The binder covered a surface of the heat shock protein HslJ, from Enterobacteriaceae, made mostly of β-strands and their connecting loops. It was an 83-residue minibinder that laid its fourth strand along a target strand and rested its first helix alongside.

Target sequence: MSSGKVSVKREQLEHHRFVLESVNGKTVTGPELSFGEDMMVSGKMCNQFTGEGKLSDGELKVKNLAMTRMMCADPQLNALDGTLSELFSKGAQVDLTANQLTLATAETTLMYKLADLAH

Starting binder: VLEFRAGGVRVEFEFDDDDDEDYYEAVIEVYDKNGNVVATYNVSIENRGLSDRQLMRLIRHLARDLAREHGVEFVDDVFRRVR

Here is the predicted structure of the unmutated complex.
Amino acid sequence: MSSGKVSVKREQLEHHRFVLESVNGKTVTGPELSFGEDMMVSGKMCNQFTGEGKLSDGELKVKNLAMTRMMCADPQLNALDGTLSELFSKGAQVDLTANQLTLATAETTLMYKLADLAH
Amino acid sequence: VLEFRAGGVRVEFEFDDDDDEDYYEAVIEVYDKNGNVVATYNVSIENRGLSDRQLMRLIRHLARDLAREHGVEFVDDVFRRVR
Repeated sequence: MSSGKVSVKREQLEHHRFVLESVNGKTVTGPELSFGEDMMVSGKMCNQFTGEGKLSDGELKVKNLAMTRMMCADPQLNALDGTLSELFSKGAQVDLTANQLTLATAETTLMYKLADLAH
Repeated sequence: VLEFRAGGVRVEFEFDDDDDEDYYEAVIEVYDKNGNVVATYNVSIENRGLSDRQLMRLIRHLARDLAREHGVEFVDDVFRRVR
């Protein structure tokens, strides 16, 4: 059981790229999530997005989300655009290990793997 | 119509009127090295009260990622207002 005492800090997220491994335990390939300067958030499920991240007490919210409006062939990816948007709006609990980022709400758990292994 | 260019990407914001409303949509066009459009994206922006600076910041990040997805160079150009 990971301790709630260790809150993820923005320096651990900024300038790193993560690739999605699963949603609620179901494997998903293709989606990505990156954090940039000043906690800018970008990535994709079906559509490419960017938004302004705010990290507070281990909770990530993303506001002012800009997103492309395309339809993917994979209906799972299309649905995930909405799922991610809702998760960003409600706020997700953030857990980060050496190579794994987890974003979780009561309804949704997104599990990402660090794509750029610089450490 | 507010436009800017950055490398192989052109962004155009579309506003139906100058009501104090919203940035609903932008269009992002991605160009190859020969000047041919290889992708066109309609973009929605969630918040209707963004400043121009906040909007440009969001769109710059999105355009950069889209350029990368098509293997198009982005980082060599500075932002330039076309109009």

Every complex here was modeled, so both structures and outcomes are predictions rather than measurements. Each variant was built on the baseline, the best design up to that point. Residues belong to the binder unless marked as the target's.

## Variant 1

Honestly, the R48E/L50M mutant looked like an improvement in the prediction, and it became the baseline. In the loop after the strand, Arg48 had made no steady contact, whereas Glu48 lay against target Lys63 and hydrogen-bonded with target Asn64. An acid beside a lysine plausibly helped, though Met50, touching Asn64 as leucine had, may have contributed.

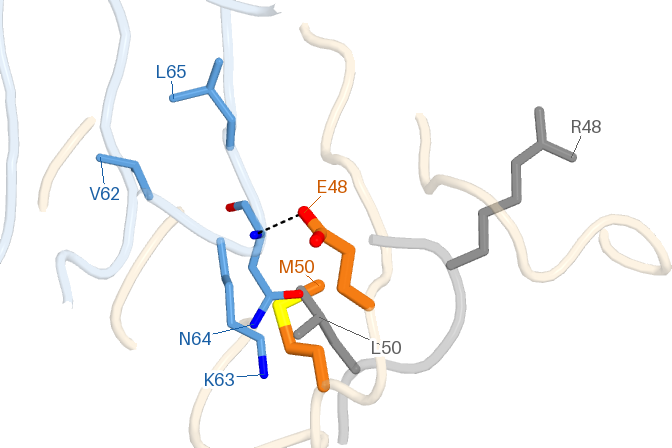
R48E and L50M near target Lys63 and Asn64, with old side chains gray, new ones orange and target residues blue. Each close-up shows one of several predicted models, with close polar atoms joined by dashes; the text counts only contacts that most of the models share.

## Variant 2

V43Y with Q54K was predicted to be strongly unfavorable for binding. On the strand, Tyr43 spread beyond valine's partner, target Thr68, to Ala66 and Met67. On the helix, Lys54 turned a hydrogen bond with target Glu52 into a salt bridge, but sat near the target's own Lys54. Crowding or repulsion could explain the loss.

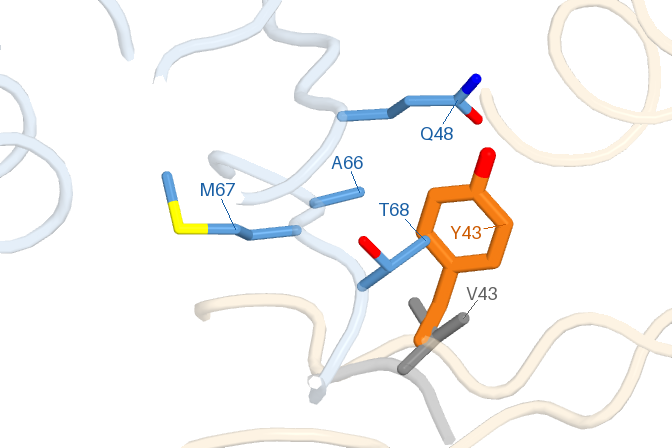
V43Y beside target Ala66, Met67 and Thr68.

## Variant 3

Compared with the baseline, the binder carrying L58F and H61Y showed a large loss of predicted affinity. Both helix positions lost target Thr50, although Tyr61 gained a hydrogen bond to the backbone of target Glu37. Two bigger rings may have kept the helix from seating.

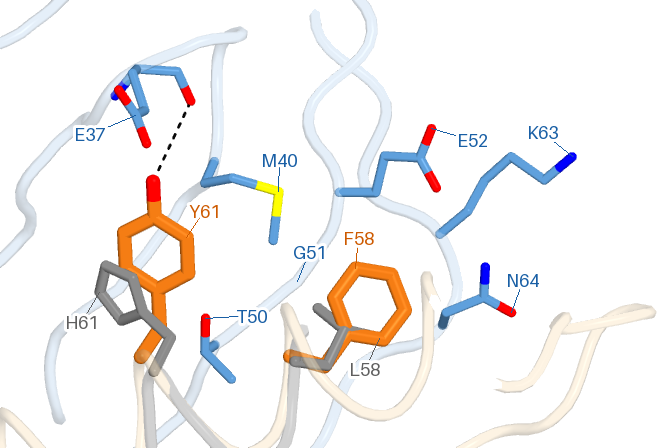
L58F and H61Y with target Glu37, Met40 and Thr50.

## Variant 4

For the binder carrying E46S, R57I and L58I, modeled association was heavily disfavored, and no reliable pose emerged. Glu46 had hydrogen-bonded to target Ser85, Arg57 had paired with target Asp38, and Leu58 had covered target Met40 and Thr50. Losing the long polar side chains may have hurt, but nothing was isolated.

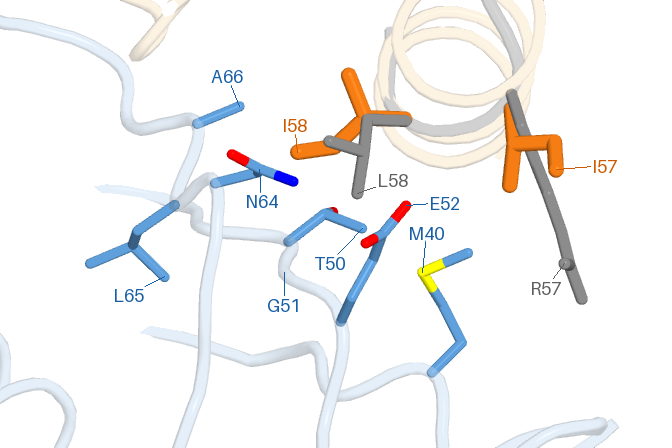
L58I and R57I laid onto the earlier pose, near target Met40, Thr50 and Glu52.

## Variant 5

From what the model said, E25S, S44F and E46Y together likely diminished binding. Ser25 gave up glutamate's salt bridge to target Arg69, while Phe44 kept serine's contacts. Tyr46 held its backbone bond to target Leu65 but lost the packing there and the bond to target Ser85. Either loss could have mattered.

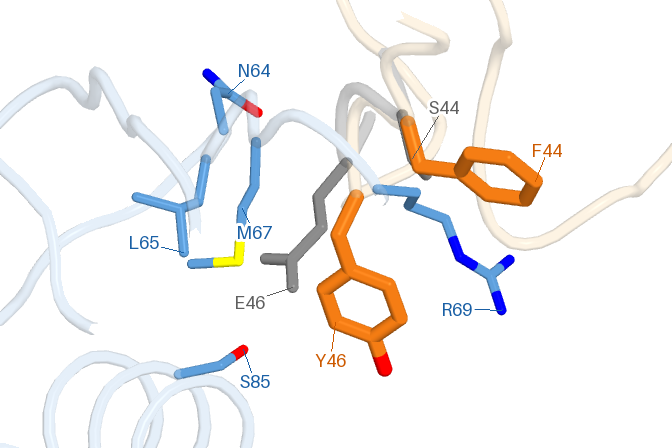
S44F and E46Y near target Leu65, Met67, Arg69 and Ser85.

## Variant 6

The Y41R/R68E mutant looked like a big step backward in the model, which could not place it confidently. Tyr41 had rested on target Thr68, while Arg68 had no steady partner. I suspected the loss of that aromatic ring, though a charge reversal on the helix could have acted indirectly.

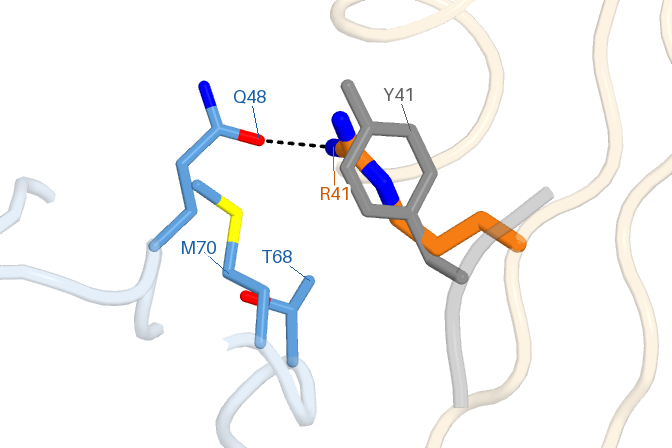
Y41R near target Gln48, Thr68 and Met70.

## Variant 7

E46L with H61F was about neutral for predicted binding, so the baseline stayed. Leu46 kept target Asn64 and the backbone bond to Leu65 but lost Ser85. Phe61 kept target Met40 but lost Thr50. Neither lost contact seemed essential, though Tyr41 newly reaching target Met70 may have compensated.

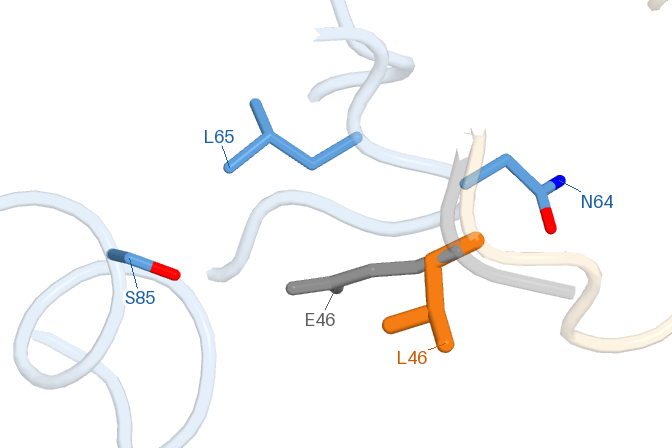
E46L beside target Asn64, Leu65 and Ser85.

## Variant 8

Against the baseline, the binder carrying V1S, E46Q and M50I showed a gain in predicted affinity, and all three replacements were kept. Position 1 stayed off the interface. Gln46 retained glutamate's packing on target Asn64 and Leu65 without its charge or its Ser85 bond, and Ile50 still touched Asn64. Glu69 gained a hydrogen bond to target Gln48, but the contacts identified no clear cause.

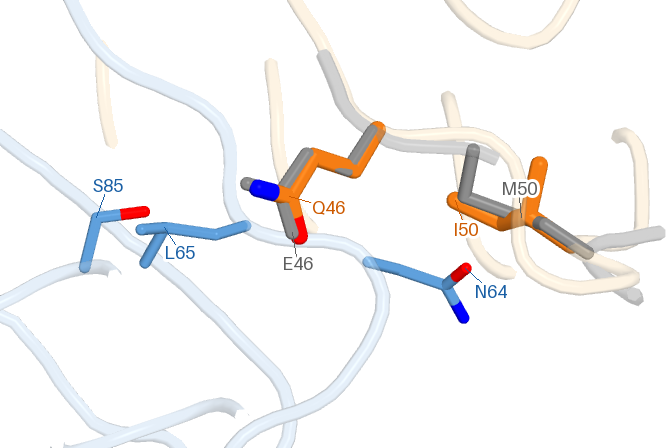
E46Q and M50I with target Asn64, Leu65 and Ser85.

## Variant 9

With E14D and N42D, predicted association was on par with the baseline, and neither was kept. Position 14 had no steady target contact. Asp42 bonded to target Arg69 backbone to backbone, just as asparagine had, and formed no salt bridge.

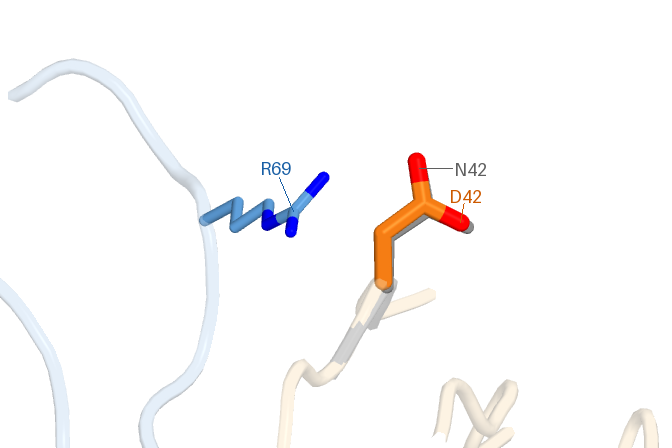
N42D beside target Arg69.

## Variant 10

According to the model, N47H, E48M and E69Y likely weakened binding. His47, like asparagine, only grazed target Asn64. Met48 lost glutamate's hold on target Lys63 and Asn64, and Tyr69 lost the bond to target Gln48. The missing carboxylates were the natural suspects.

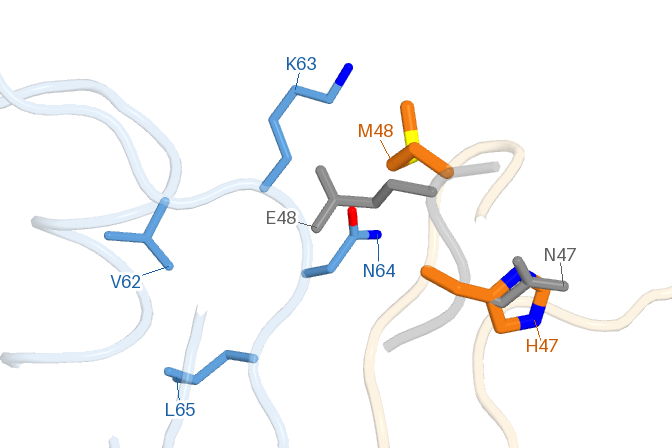
E48M and N47H near target Lys63 and Asn64.

## Variant 11

Honestly, the R5E/N42D mutant looked like a wash in the prediction, leaving the baseline unchanged. Position 5, on the first strand, had no steady contact with either charge. Asp42 again preserved the main-chain bond to target Arg69, which needs no particular side chain.

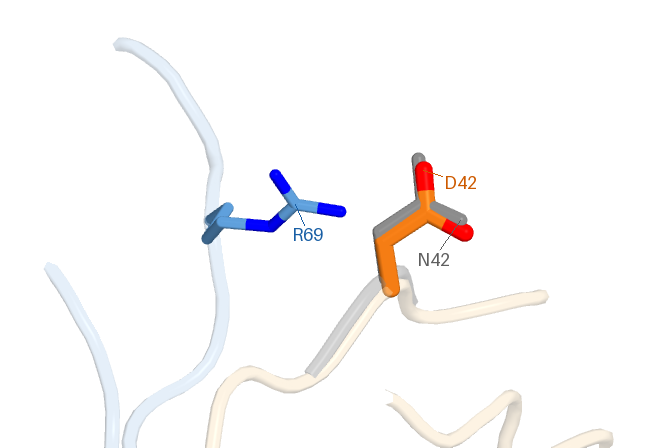
N42D next to target Arg69.

## Variant 12

N42Y with R57K was computed to be roughly neutral for binding and was not adopted. Even tyrosine kept the backbone bond at 42. Lys57 lost arginine's hydrogen bond to the backbone of target Glu37 but still paired with Asp38 and lay on Met40, suggesting that a long, positive side chain sufficed.

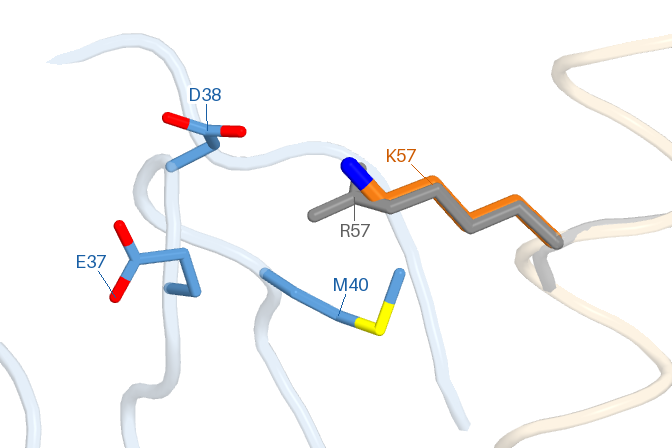
R57K with target Glu37, Asp38 and Met40.

## Variant 13

Relative to the baseline, the binder carrying E48R, I50V and L66K showed a steep drop in predicted affinity, with no trustworthy pose. It gave up Glu48 beside target Lys63, shortened Ile50 at target Asn64, and put a charge where Leu66 had covered target Gln48 and Thr68. The starting binder had docked with Arg48, so that replacement alone seemed an insufficient explanation.

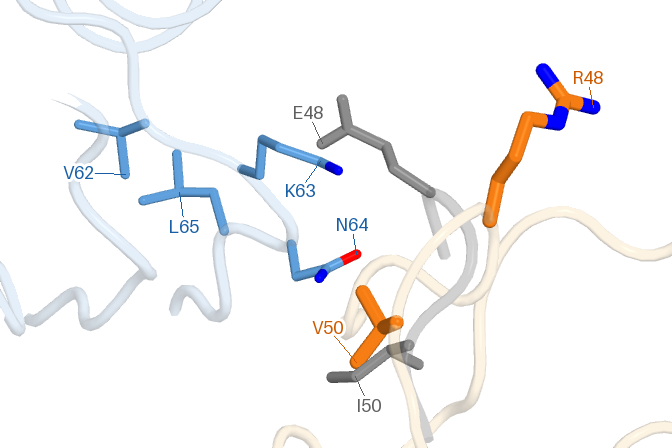
E48R and I50V laid onto the earlier pose, near target Lys63 and Asn64.

## Variant 14

For the binder carrying I45Q and Q46V, modeled association was strongly disfavored. Isoleucine had sat against target Ala66, which Gln45 only brushed. Val46 lost steady contact, including the backbone bond to target Leu65, and Glu48 let go too. This end of the strand appeared to have peeled away.

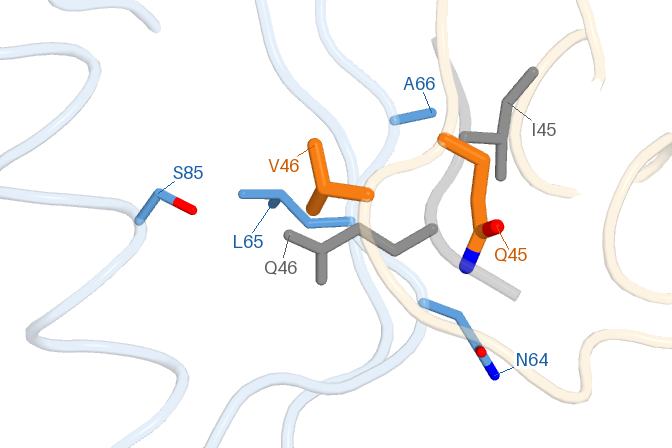
I45Q and Q46V near target Asn64, Leu65 and Ala66.

## Variant 15

Going by the model, I45Y, E48L and E69D likely reduced binding. Tyr45 still touched target Ala66 and Asp69 still bonded to target Gln48, but Leu48 lost target Lys63 and part of the bonding to Asn64. That fit a preference for glutamate at 48, although Arg57 also lost its salt bridge.

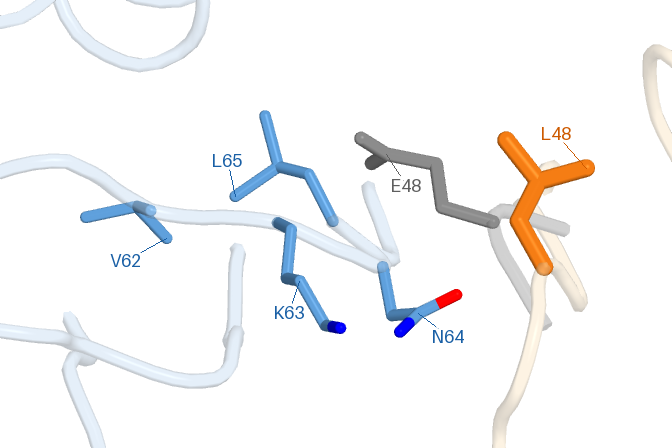
E48L beside target Lys63 and Asn64.

## Variant 16

The E12S/L58I mutant looked like an improvement in the model and became the baseline. Position 12 made no steady contact before or after. Ile58 kept leucine's contacts with target Met40, Thr50, Glu52 and Asn64 but dropped Gly51, which did not explain the gain. It did suggest that L58I alone had not caused the collapse of variant 4.

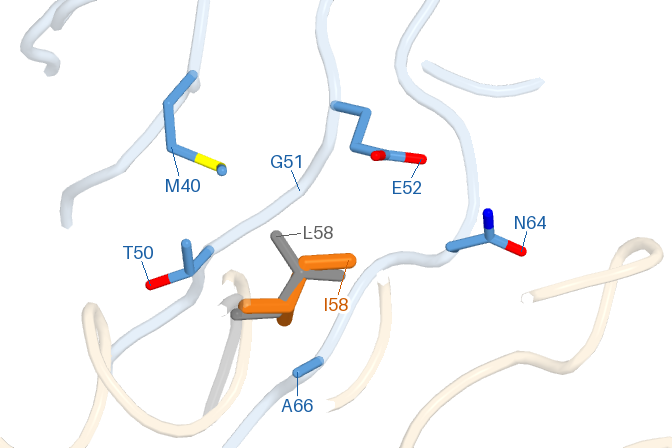
L58I with target Met40, Thr50, Glu52 and Asn64.

## Variant 17

V43F with S44V was predicted to be unfavorable for binding. Both strand positions kept their partners, target Thr68 for 43 and Met67 and Arg69 for 44. However, Ile58 lost target Met40 and Leu62 lost target Phe49, so the added bulk may have nudged the helix.

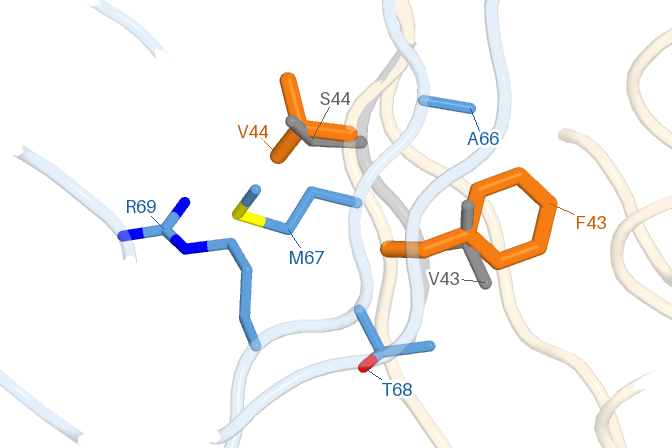
S44V and V43F along target Ala66 through Arg69.

## What the predictions favored

The best design was variant 16, with far better predicted binding than the start. It carried V1S, E12S, E46Q, R48E, L50I and L58I.

Final binder: SLEFRAGGVRVSFEFDDDDDEDYYEAVIEVYDKNGNVVATYNVSIQNEGISDRQLMRIIRHLARDLAREHGVEFVDDVFRRVR

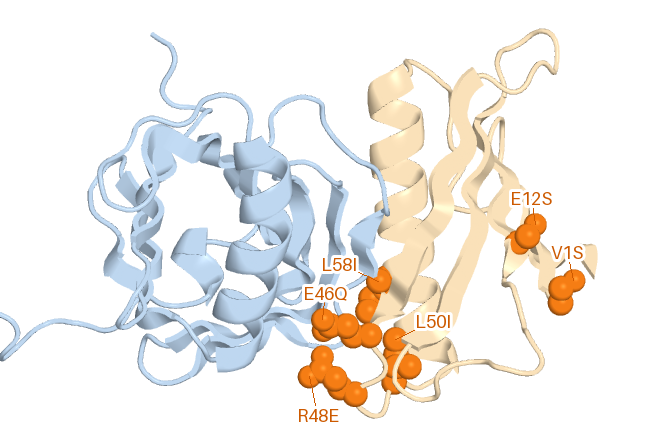
The whole final complex, with the target pale blue, the binder pale orange and side chains changed from the start as orange spheres.

The predictions favored a strand whose positions 42, 44 and 46 paired through the backbone with target Arg69, Met67 and Leu65. Position 42 tolerated varied side chains. The preferred packing put Tyr41 and compact Val43 on target Thr68, Ile45 on target Ala66, and Gln46 on target Asn64 and Leu65. In the loop, the model favored Glu48 beside target Lys63 and hydrophobic Ile50 against target Asn64.

On the helix, it favored a positive residue at 57 for target Asp38, aliphatic Ile58 with His61 over target Met40 and Thr50, and Leu62 and Leu66 around target Gln48. Glu69 bonded to that glutamine and, in the final model, paired with target Lys44.

Since replacements always came in groups, the warnings are tentative. The predictions argued against aromatics at 43 or 58, positive charges at 41, 54 or 66, short side chains at 46, a polar residue at 45, and giving up the acid at 48.